The target is the SCP2 domain-containing protein from Bacillota.

Target sequence: MAYSERTQAFVNLYAGIGVLEKYLEIDESARELAKQHNVAIRFLVKDGPDGVVDIKDGACKVYPYDEESKANIVLYFDSCKKFNRLVAGEDVMPIPLKGLFKVLKLMAKPDQWFNVLTGNMADLMRKTEFADEAEKKLSVTLAFYAMTLGAVALGNVDPIAQHAMRATVDGEVALGIRDVAYSTILKSGGKDGKFTAILAKSEKPRAIMEFADIDTAGGVINGTLDAMTAVSTGRLETKGHMLMLDNFNKLAAILPKYLS

Starting nanobody: QVQLQESGGGLVQAGDSLRLSCTTSGSISGLLSTGWFRQAPGEEREFGASIDVLGDLDYADSVKGRFTISRDNAKNTVYLQMNSLKAEDTAVYYCAAGFLRLEDGGDPEIYWGQGTQVTVSS

Here is the predicted structure of the unmutated complex.
């Protein structure tokens, strides 16, 4: 399966940046930093995603742009590759179609507000060693939510993943780290449908995948613990509609090349 | 070649009004935004106000409600109307204009004026 810059761009926006929603919910210092400015940033990527990162009163939401959306910064990228290079930390200058001077104030230098906020999150998610159990719990919890968001982004845009999506029945797949974090992947709209990420516990799951603890979740997500071993030893509970679980597993097999 | 000329600075008393002008000369093709920054002695340059090509306005919290930015496209001039001036508004005020030009590979360029002094005595 060939790597796709377009698929990467959707995953980067809706999962890589999109996990800010949970980071600000969970981490008080991140939330207090985010409260310093309200901003709605439209990332307009040619032949790629067109979405808004909306930070208001210490909360973040990331959603597709529509004509009713408001953005006080518009960043244009003439390719998915250019956007992906920026997210990877390369020195890439987007085209600020709107809000140039806000960009200069908030986003142009590494020590400015937006880059500190997103950089702190990125550093935390890249860690392989932790200062304490609280830091590990936060890092793995964010990786879990990024996996949920990434699976949805992948399933909606990658041609092979879309084929699997059409085979999946409508309903909710519940994902979890027991007593720590819960998310939902909703499939709706039948064969013409789409996946939606809900970063909350499913109310009517048709299938369930639940990690027993943080160590199991971290190991499976980062690839140091085999998922089938986790299932066979009871560390990863799977139950419910097996075709839905199988289709999620197909997404999860592709996803690491886009979330690393 | 783009050049920015500020004018209208000076010495005023607290509570007075002052109007700054920034005229852009040279090729204005690709102009995205024009704005005002200010710098007090020993401090970093601080955003004041801006107007973009679509007419959207932005203000720093410290000047919102007291300063008004406007534009005269026929004269390629942007104005900053400063009302209810305070001693804290004393600074060198710089005009800045951001451009996007196709011949430059699409990377934005920012031009700065030389600055105009505003002094507010109490």
């Amino acid at each position: 399966m060939a790597y796709s810059e377009r698929t990467q761009a959707f995953v980067n926006l809706y999962a890589g940046i999109g996990v800010l929603e949970k980071y600000l919910e969970i981490d008080e210092s991140a939330r207090e930093l985010a409260k310093q400015h309200n901003v709605a940033i439209r990332f307009l990527v040619k032949d790629g995603p067109d979405g808004v990162v909306d930070i208001k009163d210490g909360a973040c939401k990331v959603y597709p742009y529509d004509e009713e959306s408001k953005a006080n910064i518009v960043l244009y990228f003439d390719s998915c590759k250019k956007f992906n290079r920026l997210v990877a930390g390369e020195d890439v200058m987007p085209i600020p179609l709107k809000g140039l001077f806000k960009v200069l104030k908030l986003m142009a230098k590494p020590d400015q507000w937006f880059n500190v906020l997103t950089g702190n999150m990125a550093d935390l998610m890249r860690k392989t060693e932790f200062a304490d159990e609280a830091e590990k719990k936060l890092s793995v919890t964010l990786a879990f939510y990024a996996m949920t968001l990434g699976a949805v982004a992948l399933g909606n845009v990658d041609p092979i993943a879309q084929h699997a999506m059409r085979a999946t029945v409508d309903g909710e797949v519940a994902l979890g780290i027991r007593d720590v974090a819960y998310s939902t992947i909703l499939k709706s709209g039948g064969k013409d449908g789409k996946f939606t990420a809900i970063l909350a516990k499913s109310e009517k799951p048709r299938a369930i995948m639940e990690f027993a603890d943080i160590d199991t979740a971290g190991g499976v997500i980062n690839g140091t613990l085999d998922a089938m071993t986790a299932v066979s030893t009871g560390r990863l509970e799977t139950k419910g509609h097996m075709l839905m679980l199988d289709n999620f597993n197909k997404l999860a097999a592709i996803l690491p090349k886009y979330l690393s | 070649q783009v050049q920015l000329q500020e004018s209208g600075g000076g010495l005023v008393q607290a509570g007075d009004s002052l109007r700054l002008s920034c005229t852009t000369s040279g090729s204005i093709s690709g102009l995205l935004s024009t704005g005002w920054f200010r710098q007090a002695p020993g401090e970093e340059r601080e955003f004041g106000a801006s107007i973009d090509v679509l007419g959207d306005l932005d203000y720093a919290d410290s000047v919102k409600g007291r300063f008004t930015i406007s534009r005269d496209n026929a004269k390629n001039t942007v104005y900053l109307q400063m009302n209810s001036l305070k001693a804290e508004d004393t600074a060198v005020y710089y005009c800045a204009a951001g451009f996007l030009r196709l011949e430059d590979g699409g990377d934005p360029e920012i031009y700065w004026g030389q600055g105009t002094q505003v002094t507010v005595s109490s």

Every structure and every binding effect described here comes from computer modelling, and none of it should be taken as an experimental result.

## D58N

It is D58N that is being evaluated, and the resulting nanobody is predicted to be a looser binder of the target than the reference, which at this point is the starting design. Residue 58, counting straight along the binder chain, lies in CDR2.

Neither the reference nor the variant is given a trustworthy placement on the target, so there are no contacts to compare. The chemistry of the swap is still clear: asparagine is close to aspartate in size but carries no negative charge. Losing that charge may be what hurts, though nothing in the models can confirm it. The reference keeps D58.

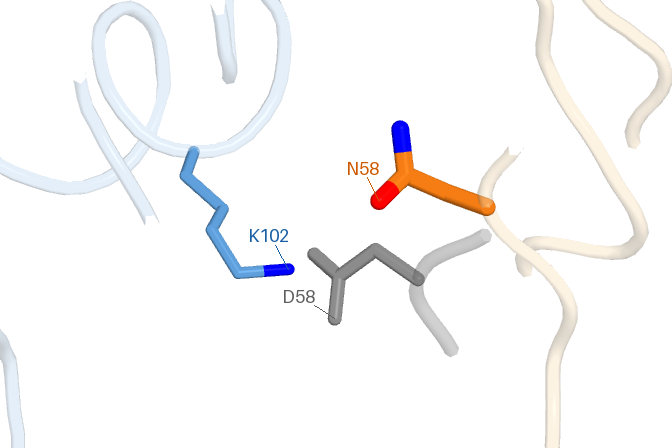
Close-up of D58N with target residue K102; the old side chain is gray, the new one orange and the target blue. Each close-up shows one of several predicted models, with close polar atoms joined by dashes; the text goes by what most predictions agree on, which may be fewer bonds.

## L54Q

In simulations of the complex with the target, the L54Q variant is predicted to bind far more favorably than the reference. Position 54 is also in CDR2.

With leucine here, the model finds no placement worth trusting. With glutamine it does, and Q54 sits near the target's K98, making only slight contact with it. A polar side chain is probably more at ease than a greasy one beside a lysine. Such a light contact does not account for so large a predicted gain, however, so much of the effect remains unexplained. L54Q is carried forward, and the variant becomes the reference.

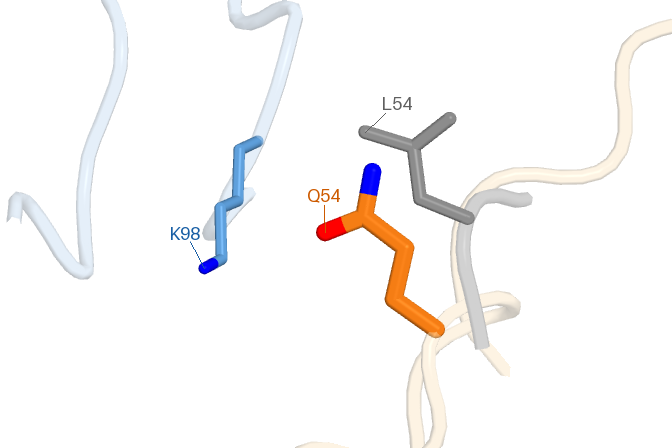
Close-up of L54Q with target residue K98.

## G55D and G98A

Here the pair G55D and G98A is examined. Binding to the target is predicted to be diminished by it.

In the reference, G55 in CDR2 has no lasting contact with the target. G98, in CDR3, lightly touches the target's L100 and F101, two residues at the start of a helix. In the variant the model no longer settles on a dependable placement, and those contacts cannot be traced. Even alanine's small side chain may be too much where the glycine lies against the target, but the two mutations arrive together and neither can be blamed alone. Both are dropped.

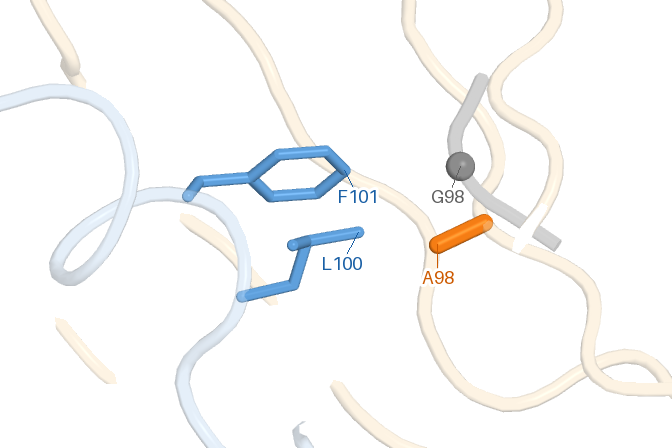
Close-up of G98A with target residues L100 and F101.

## G35N, L57F and D58Y

It is the trio G35N, L57F and D58Y that is being evaluated, and the resulting nanobody is predicted to be a far looser binder of the target than the reference.

Now that the reference has a usable pose, its contacts can be read. G35 in CDR1 brushes F101 of the target. In CDR2, L57 brushes the target's K102, while D58 rests against K102 and forms a salt bridge with K105. The variant has no reliable pose, so all of this is lost from view. Tyrosine cannot supply the negative charge that D58 offers to the two lysines, which is one likely contributor. With three changes at once, the damage cannot be divided among them. The reference stays as it is.

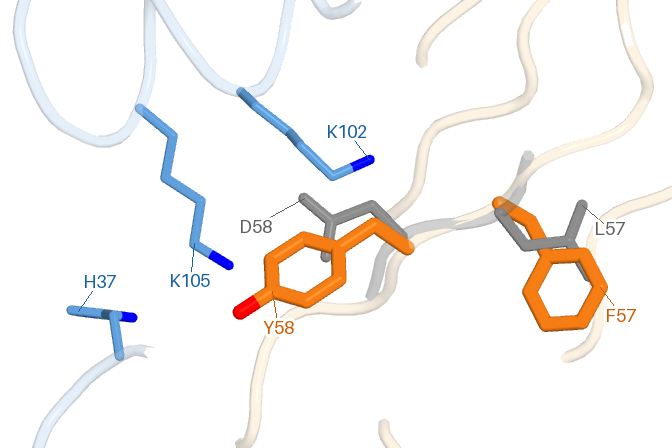
Close-up of D58Y and L57F, with the variant laid onto the earlier design's pose, and target residues H37, K102 and K105.

## S33N

In simulations of the complex with the target, the S33N variant is predicted to bind far less favorably than the reference. Position 33 is in CDR1.

In the reference, S33 lies against the aromatic ring of the target's F101. With asparagine, the model can no longer place the nanobody dependably. Serine and asparagine are both polar and uncharged, so neither charge nor polarity offers a ready explanation, and the contacts do not supply one. What the variant does show is that this position is predicted to be sensitive to a modest change. S33 is retained.

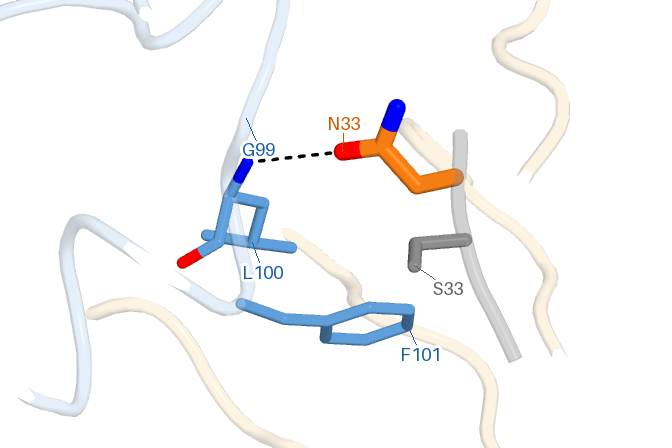
Close-up of S33N with target residues G99, L100 and F101.

## A97I

Here A97I is examined. Binding to the target is predicted to be diminished by it.

Position 97 is in CDR3, where alanine makes slight contact with F101 of the target. Isoleucine makes the same slight contact, so its extra greasy surface gains nothing there. The visible change is elsewhere: the binder's L102, further along CDR3, no longer packs against I95 in the target's strand. The bulkier side chain may be nudging the loop away from its earlier position. The reference keeps A97.

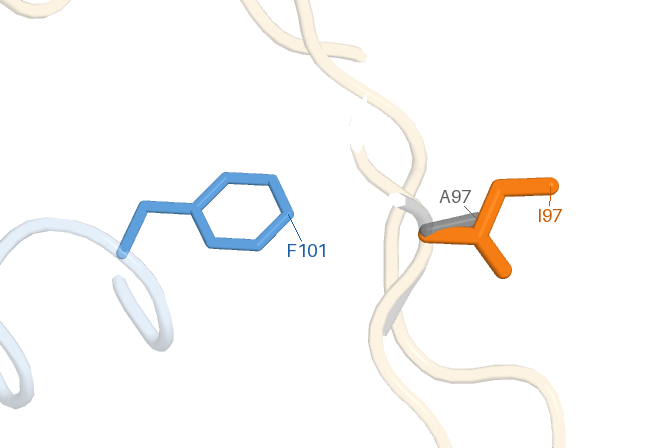
Close-up of A97I with target residue F101.

## L32W, S50V and L102F

It is the trio L32W, S50V and L102F that is being evaluated, and the resulting nanobody is predicted to be a far looser binder of the target than the reference.

All three positions are in use beforehand. L32 in CDR1 packs against the target's L100, S50 in CDR2 against its F101, and L102 in CDR3 against its I95. None of these contacts can be followed in the variant, which lacks a reliable pose. Two of the mutations exchange leucine for a larger, flat aromatic side chain, and such rings may not fit where leucine does. The variant cannot say which of the three matters most, and none is kept.

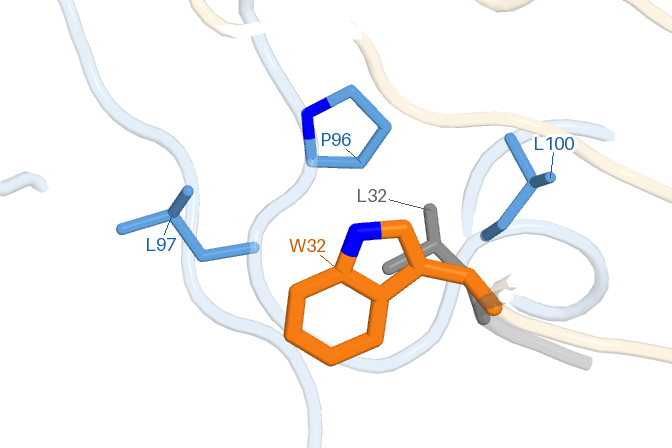
Close-up of L32W with target residues P96, L97 and L100.

## S50G and A97G

In simulations of the complex with the target, the variant carrying S50G and A97G is predicted to bind far less favorably than the reference.

Both mutations trim a small side chain down to glycine, and both positions face the target's F101: S50 packs against it, while A97 only grazes it. After the change, the model offers no dependable placement. The simplest inference is that the nanobody has lost surface it used against the phenylalanine. Since the two positions change together, their shares cannot be separated. The reference is unchanged.

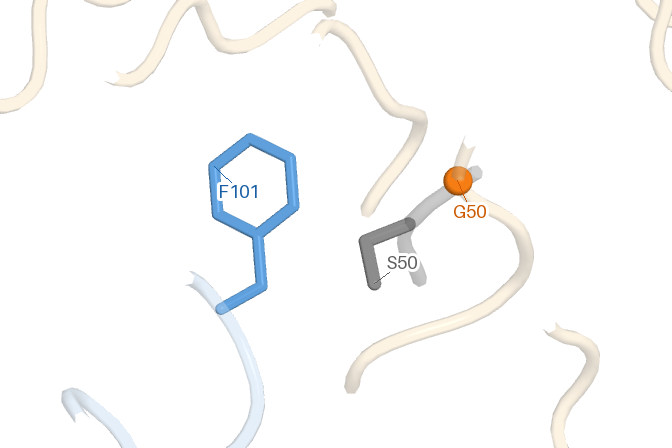
Close-up of S50G with target residue F101.

## S50M, D58K and A96L

Here the trio S50M, D58K and A96L is examined. Binding to the target is predicted to be greatly diminished by it.

In the reference, S50 packs against the target's F101 and A96, in CDR3, touches the same residue lightly. D58 rests on the target's K102 and pairs with K105. The variant has no reliable pose in which to look for replacements. D58K puts a positive charge where the target already presents two lysines, so repulsion is a reasonable suspect. The larger side chains at 50 and 96 change in the same step, though, and could also contribute. All three mutations are left behind.

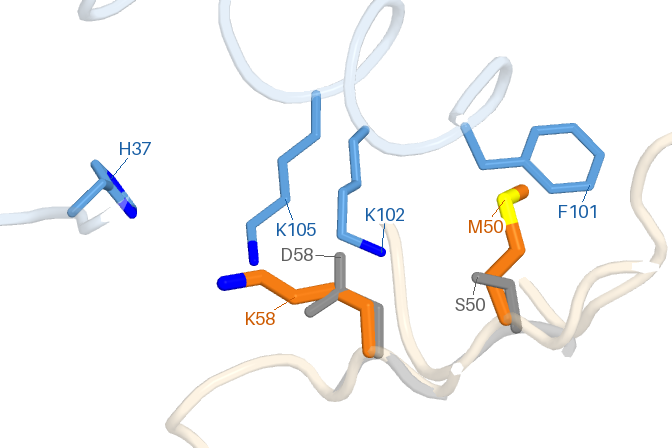
Close-up of D58K and S50M, with the variant laid onto the earlier design's pose, and target residues H37, F101, K102 and K105.

## S29A, D56N and P108I

It is the trio S29A, D56N and P108I that is being evaluated, and the resulting nanobody is predicted to be a tighter binder of the target than the reference.

Position 29, in CDR1, has no lasting contact with the target before or after. In CDR2, D56 gives up a salt bridge with the target's K102, and N56 packs against K98 instead. In CDR3, P108 packs against M93, P96 and L100 of the target; I108 keeps the first two and loses the third.

Other residues shift as well. L32 gains packing on the target's P96 and S33 gains packing on L100, while the binder's F47 and L102 lose their contacts with K105 and I95. Isoleucine's greasy side chain plausibly suits M93 and P96, but the overall picture is a mixture of gains and losses, and no single mutation can claim the improvement. All three are carried forward in the new reference.

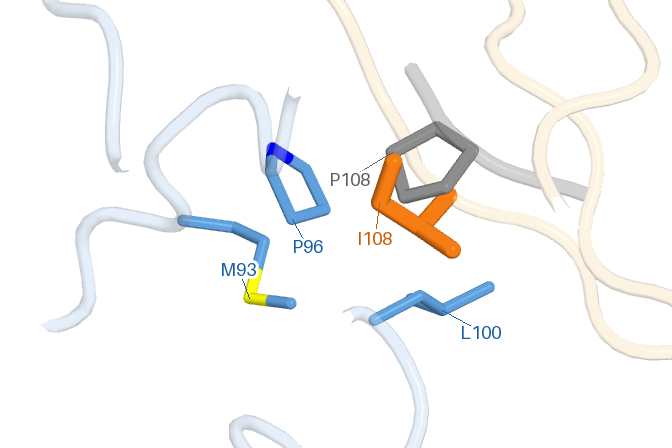
Close-up of P108I with target residues M93, P96 and L100.

## S33E and N56D

In simulations of the complex with the target, the variant carrying S33E and N56D is predicted to bind more favorably than the reference.

In CDR1, S33 had packed against the target's L100. E33 instead packs against F101, and its side chain hydrogen-bonds to the backbone of both L100 and F101. In CDR2, N56 had packed against K98, and D56 now forms a salt bridge with that lysine. Elsewhere, I108 gains packing on L100, while L32 loses its packing on P96.

Glutamate's longer, polar side chain probably lets position 33 reach the backbone at the start of the helix. The new charge pairing at 56 is also favorable on paper, and this variant alone cannot rank the two. Both mutations are carried forward, which returns position 56 to its original aspartate.

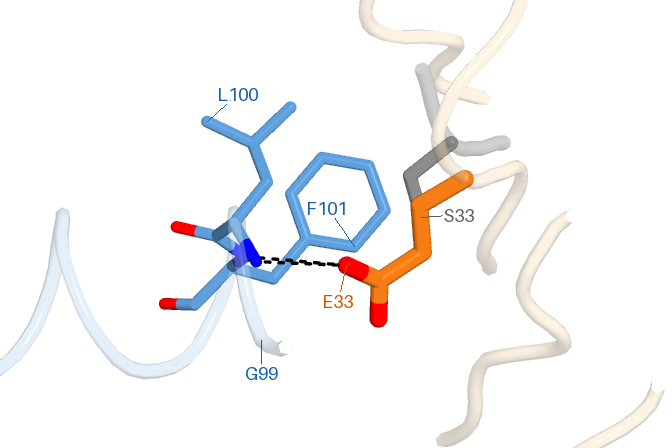
Close-up of S33E with target residues G99, L100 and F101.

## G98Y

Here G98Y is examined. Binding to the target is predicted to be greatly diminished by it.

This variant is instructive because the new residue makes plenty of contacts. G98 only grazes the target's L100 and F101, whereas Y98 packs against both and hydrogen-bonds to the backbone of P96. I110 also gains packing on L100.

The cost shows up at neighboring positions. E33 loses its hydrogen bonds to the backbone of L100 and F101 and makes one to G99 instead, and I108 loses its packing on L100. The large tyrosine probably displaces partners that were already well placed. New contacts are not a gain if they disturb better ones. The reference keeps G98.

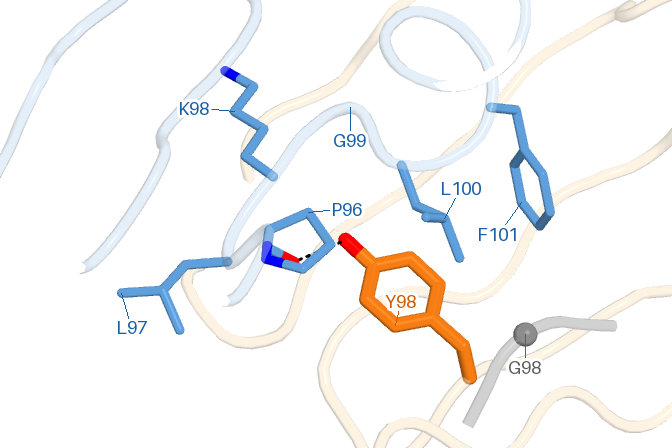
Close-up of G98Y with target residues P96, L97, K98, G99, L100 and F101.

## E109R and I110V

It is the pair E109R and I110V that is being evaluated, and the resulting nanobody is predicted to be a tighter binder of the target than the reference.

Both positions are in CDR3. Residue 109 has no lasting contact with the target as glutamate or as arginine. At 110, isoleucine packs against the target's L104, while the smaller valine only skims it. The one gain is at L32, which again packs against P96. These contacts do not clearly explain the improvement, and the two mutations are not tested apart. Both are carried forward.

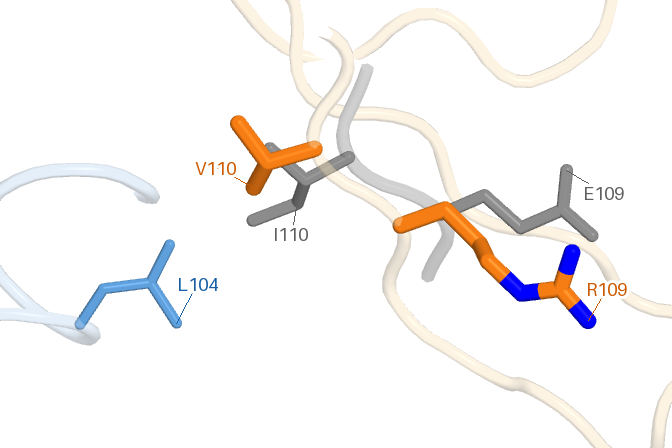
Close-up of I110V and E109R with target residue L104.

## G35L

In simulations of the complex with the target, the G35L variant is predicted to bind far less favorably than the reference.

G35, in CDR1, makes light contact with F101 of the target. With leucine there, the model loses its dependable placement altogether. Leucine is greasy enough to suit a phenylalanine, so bulk is the likelier problem: there may simply be no room for a side chain of this size. G35 stays.

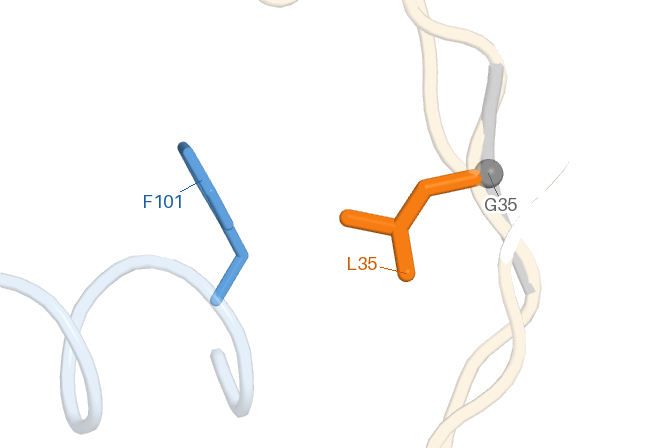
Close-up of G35L with target residue F101.

## L32F, T34Y and D58S

Here the trio L32F, T34Y and D58S is examined. Binding to the target is predicted to be greatly diminished by it.

In the reference, L32 packs against the target's P96 and L100, T34 in CDR1 grazes F101, and D58 forms a salt bridge with K102. The variant has no trustworthy pose, so none of these can be seen to survive. Serine has no charge with which to hold the lysine, which may be part of the loss. The two new aromatic rings in CDR1 could matter as much, and the variant does not separate them. The reference is unchanged.

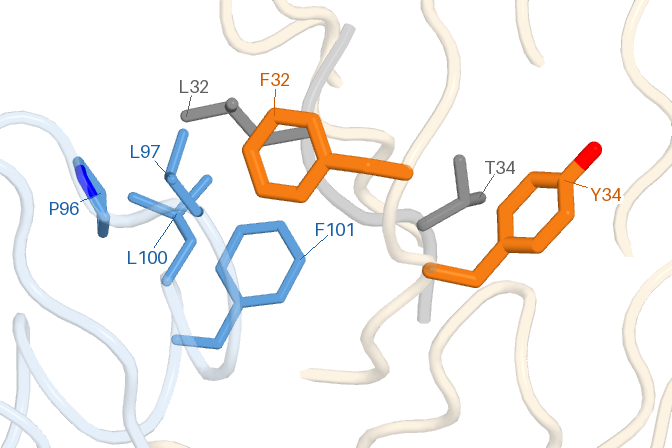
Close-up of L32F and T34Y with target residues P96, L97, L100 and F101.

## E33S

It is E33S that is being evaluated, and the resulting nanobody is predicted to be a far looser binder of the target than the reference.

This variant tests position 33 alone. E33 packs against the target's L100 and F101 and hydrogen-bonds to the backbone of both. S33 keeps only the packing on L100. Serine's side chain is probably too short to do the rest. In this setting, then, the glutamate is predicted to matter a great deal, and it is kept.

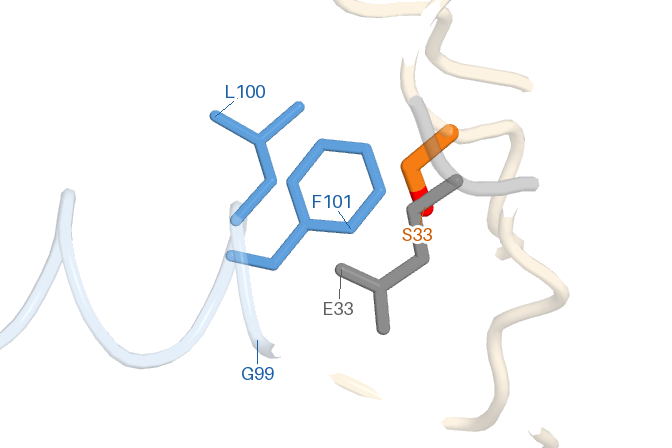
Close-up of E33S with target residues G99, L100 and F101.

## D56N

In simulations of the complex with the target, the D56N variant is predicted to bind about as favorably as the reference.

D56 both packs against the target's K98 and forms a salt bridge with it. N56 keeps the packing and loses the salt bridge, with almost no predicted effect. Packing probably supplies most of what this position contributes. Read alongside E33S, this suggests that glutamate at 33 matters more than aspartate at 56. The reference keeps D56.

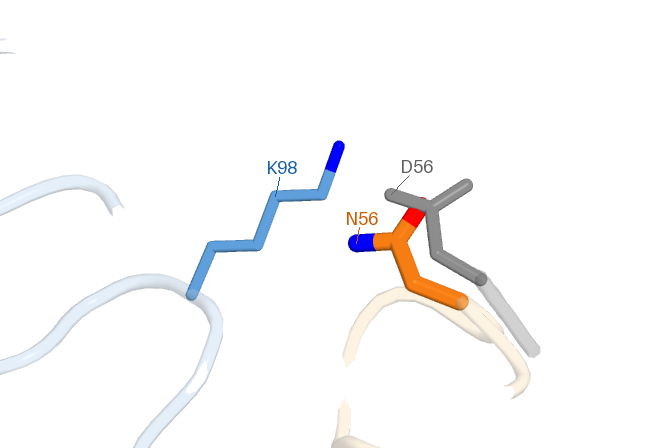
Close-up of D56N with target residue K98.

## The final design

The best design is the one that carries L54Q, S29A, P108I, S33E, E109R and I110V relative to the start. It is predicted to bind far more tightly than the starting nanobody, and the model places it on the target with confidence.

Final nanobody: QVQLQESGGGLVQAGDSLRLSCTTSGSIAGLLETGWFRQAPGEEREFGASIDVQGDLDYADSVKGRFTISRDNAKNTVYLQMNSLKAEDTAVYYCAAGFLRLEDGGDIRVYWGQGTQVTVSS

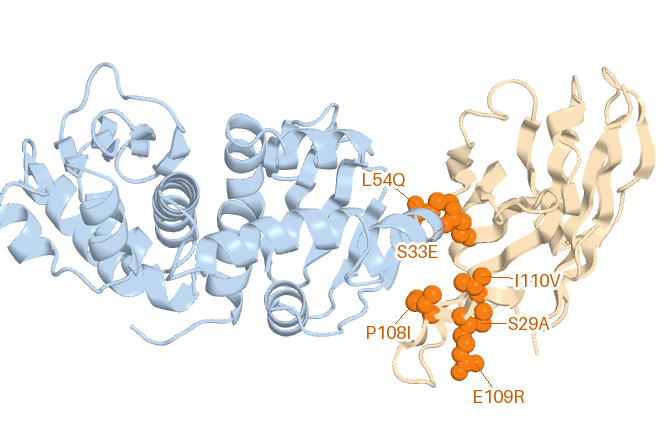
The whole final complex, with the target in pale blue, the binder in pale orange and the side chains that differ from the start as orange spheres.

## What this target wants from a binder

The modelled site runs from M93 through the strand I95 to K98, across G99, and into the helix that begins at L100. It offers greasy side chains, exposed backbone and several lysines, and the predictions favor a binder that answers each of them.

Position 33 has the clearest lesson. Glutamate is favored because it reaches the backbone of L100 and F101 while packing on both; serine and asparagine each fare far worse when tested alone.

Around F101, the predictions favor small residues. Leucine at 35 and tyrosine at 98 are each strongly disfavored on their own, and isoleucine at 97 is disfavored too. Serine at 50 and alanine at 96 also look worth keeping, although their replacements were only tried in company.

For the greasy patch, leucine at 32 packs on P96 and L100, and isoleucine at 108 packs on M93, P96 and L100. Aromatic replacements at 32 appear only in losing groups, so the warning against them is tentative, as is the credit given to isoleucine.

Near the lysines, aspartate at 58 is the safer choice: every replacement tried there accompanies a loss, though only asparagine was tested alone, and before a reliable pose existed. At 56, packing on K98 seems sufficient, with or without a charge. At 54, glutamine is strongly favored over leucine, for reasons the contacts only partly reveal.

Above all, avoid adding bulk close to F101, placing positive charge beside the lysines, or judging a mutation only by the contacts it gains.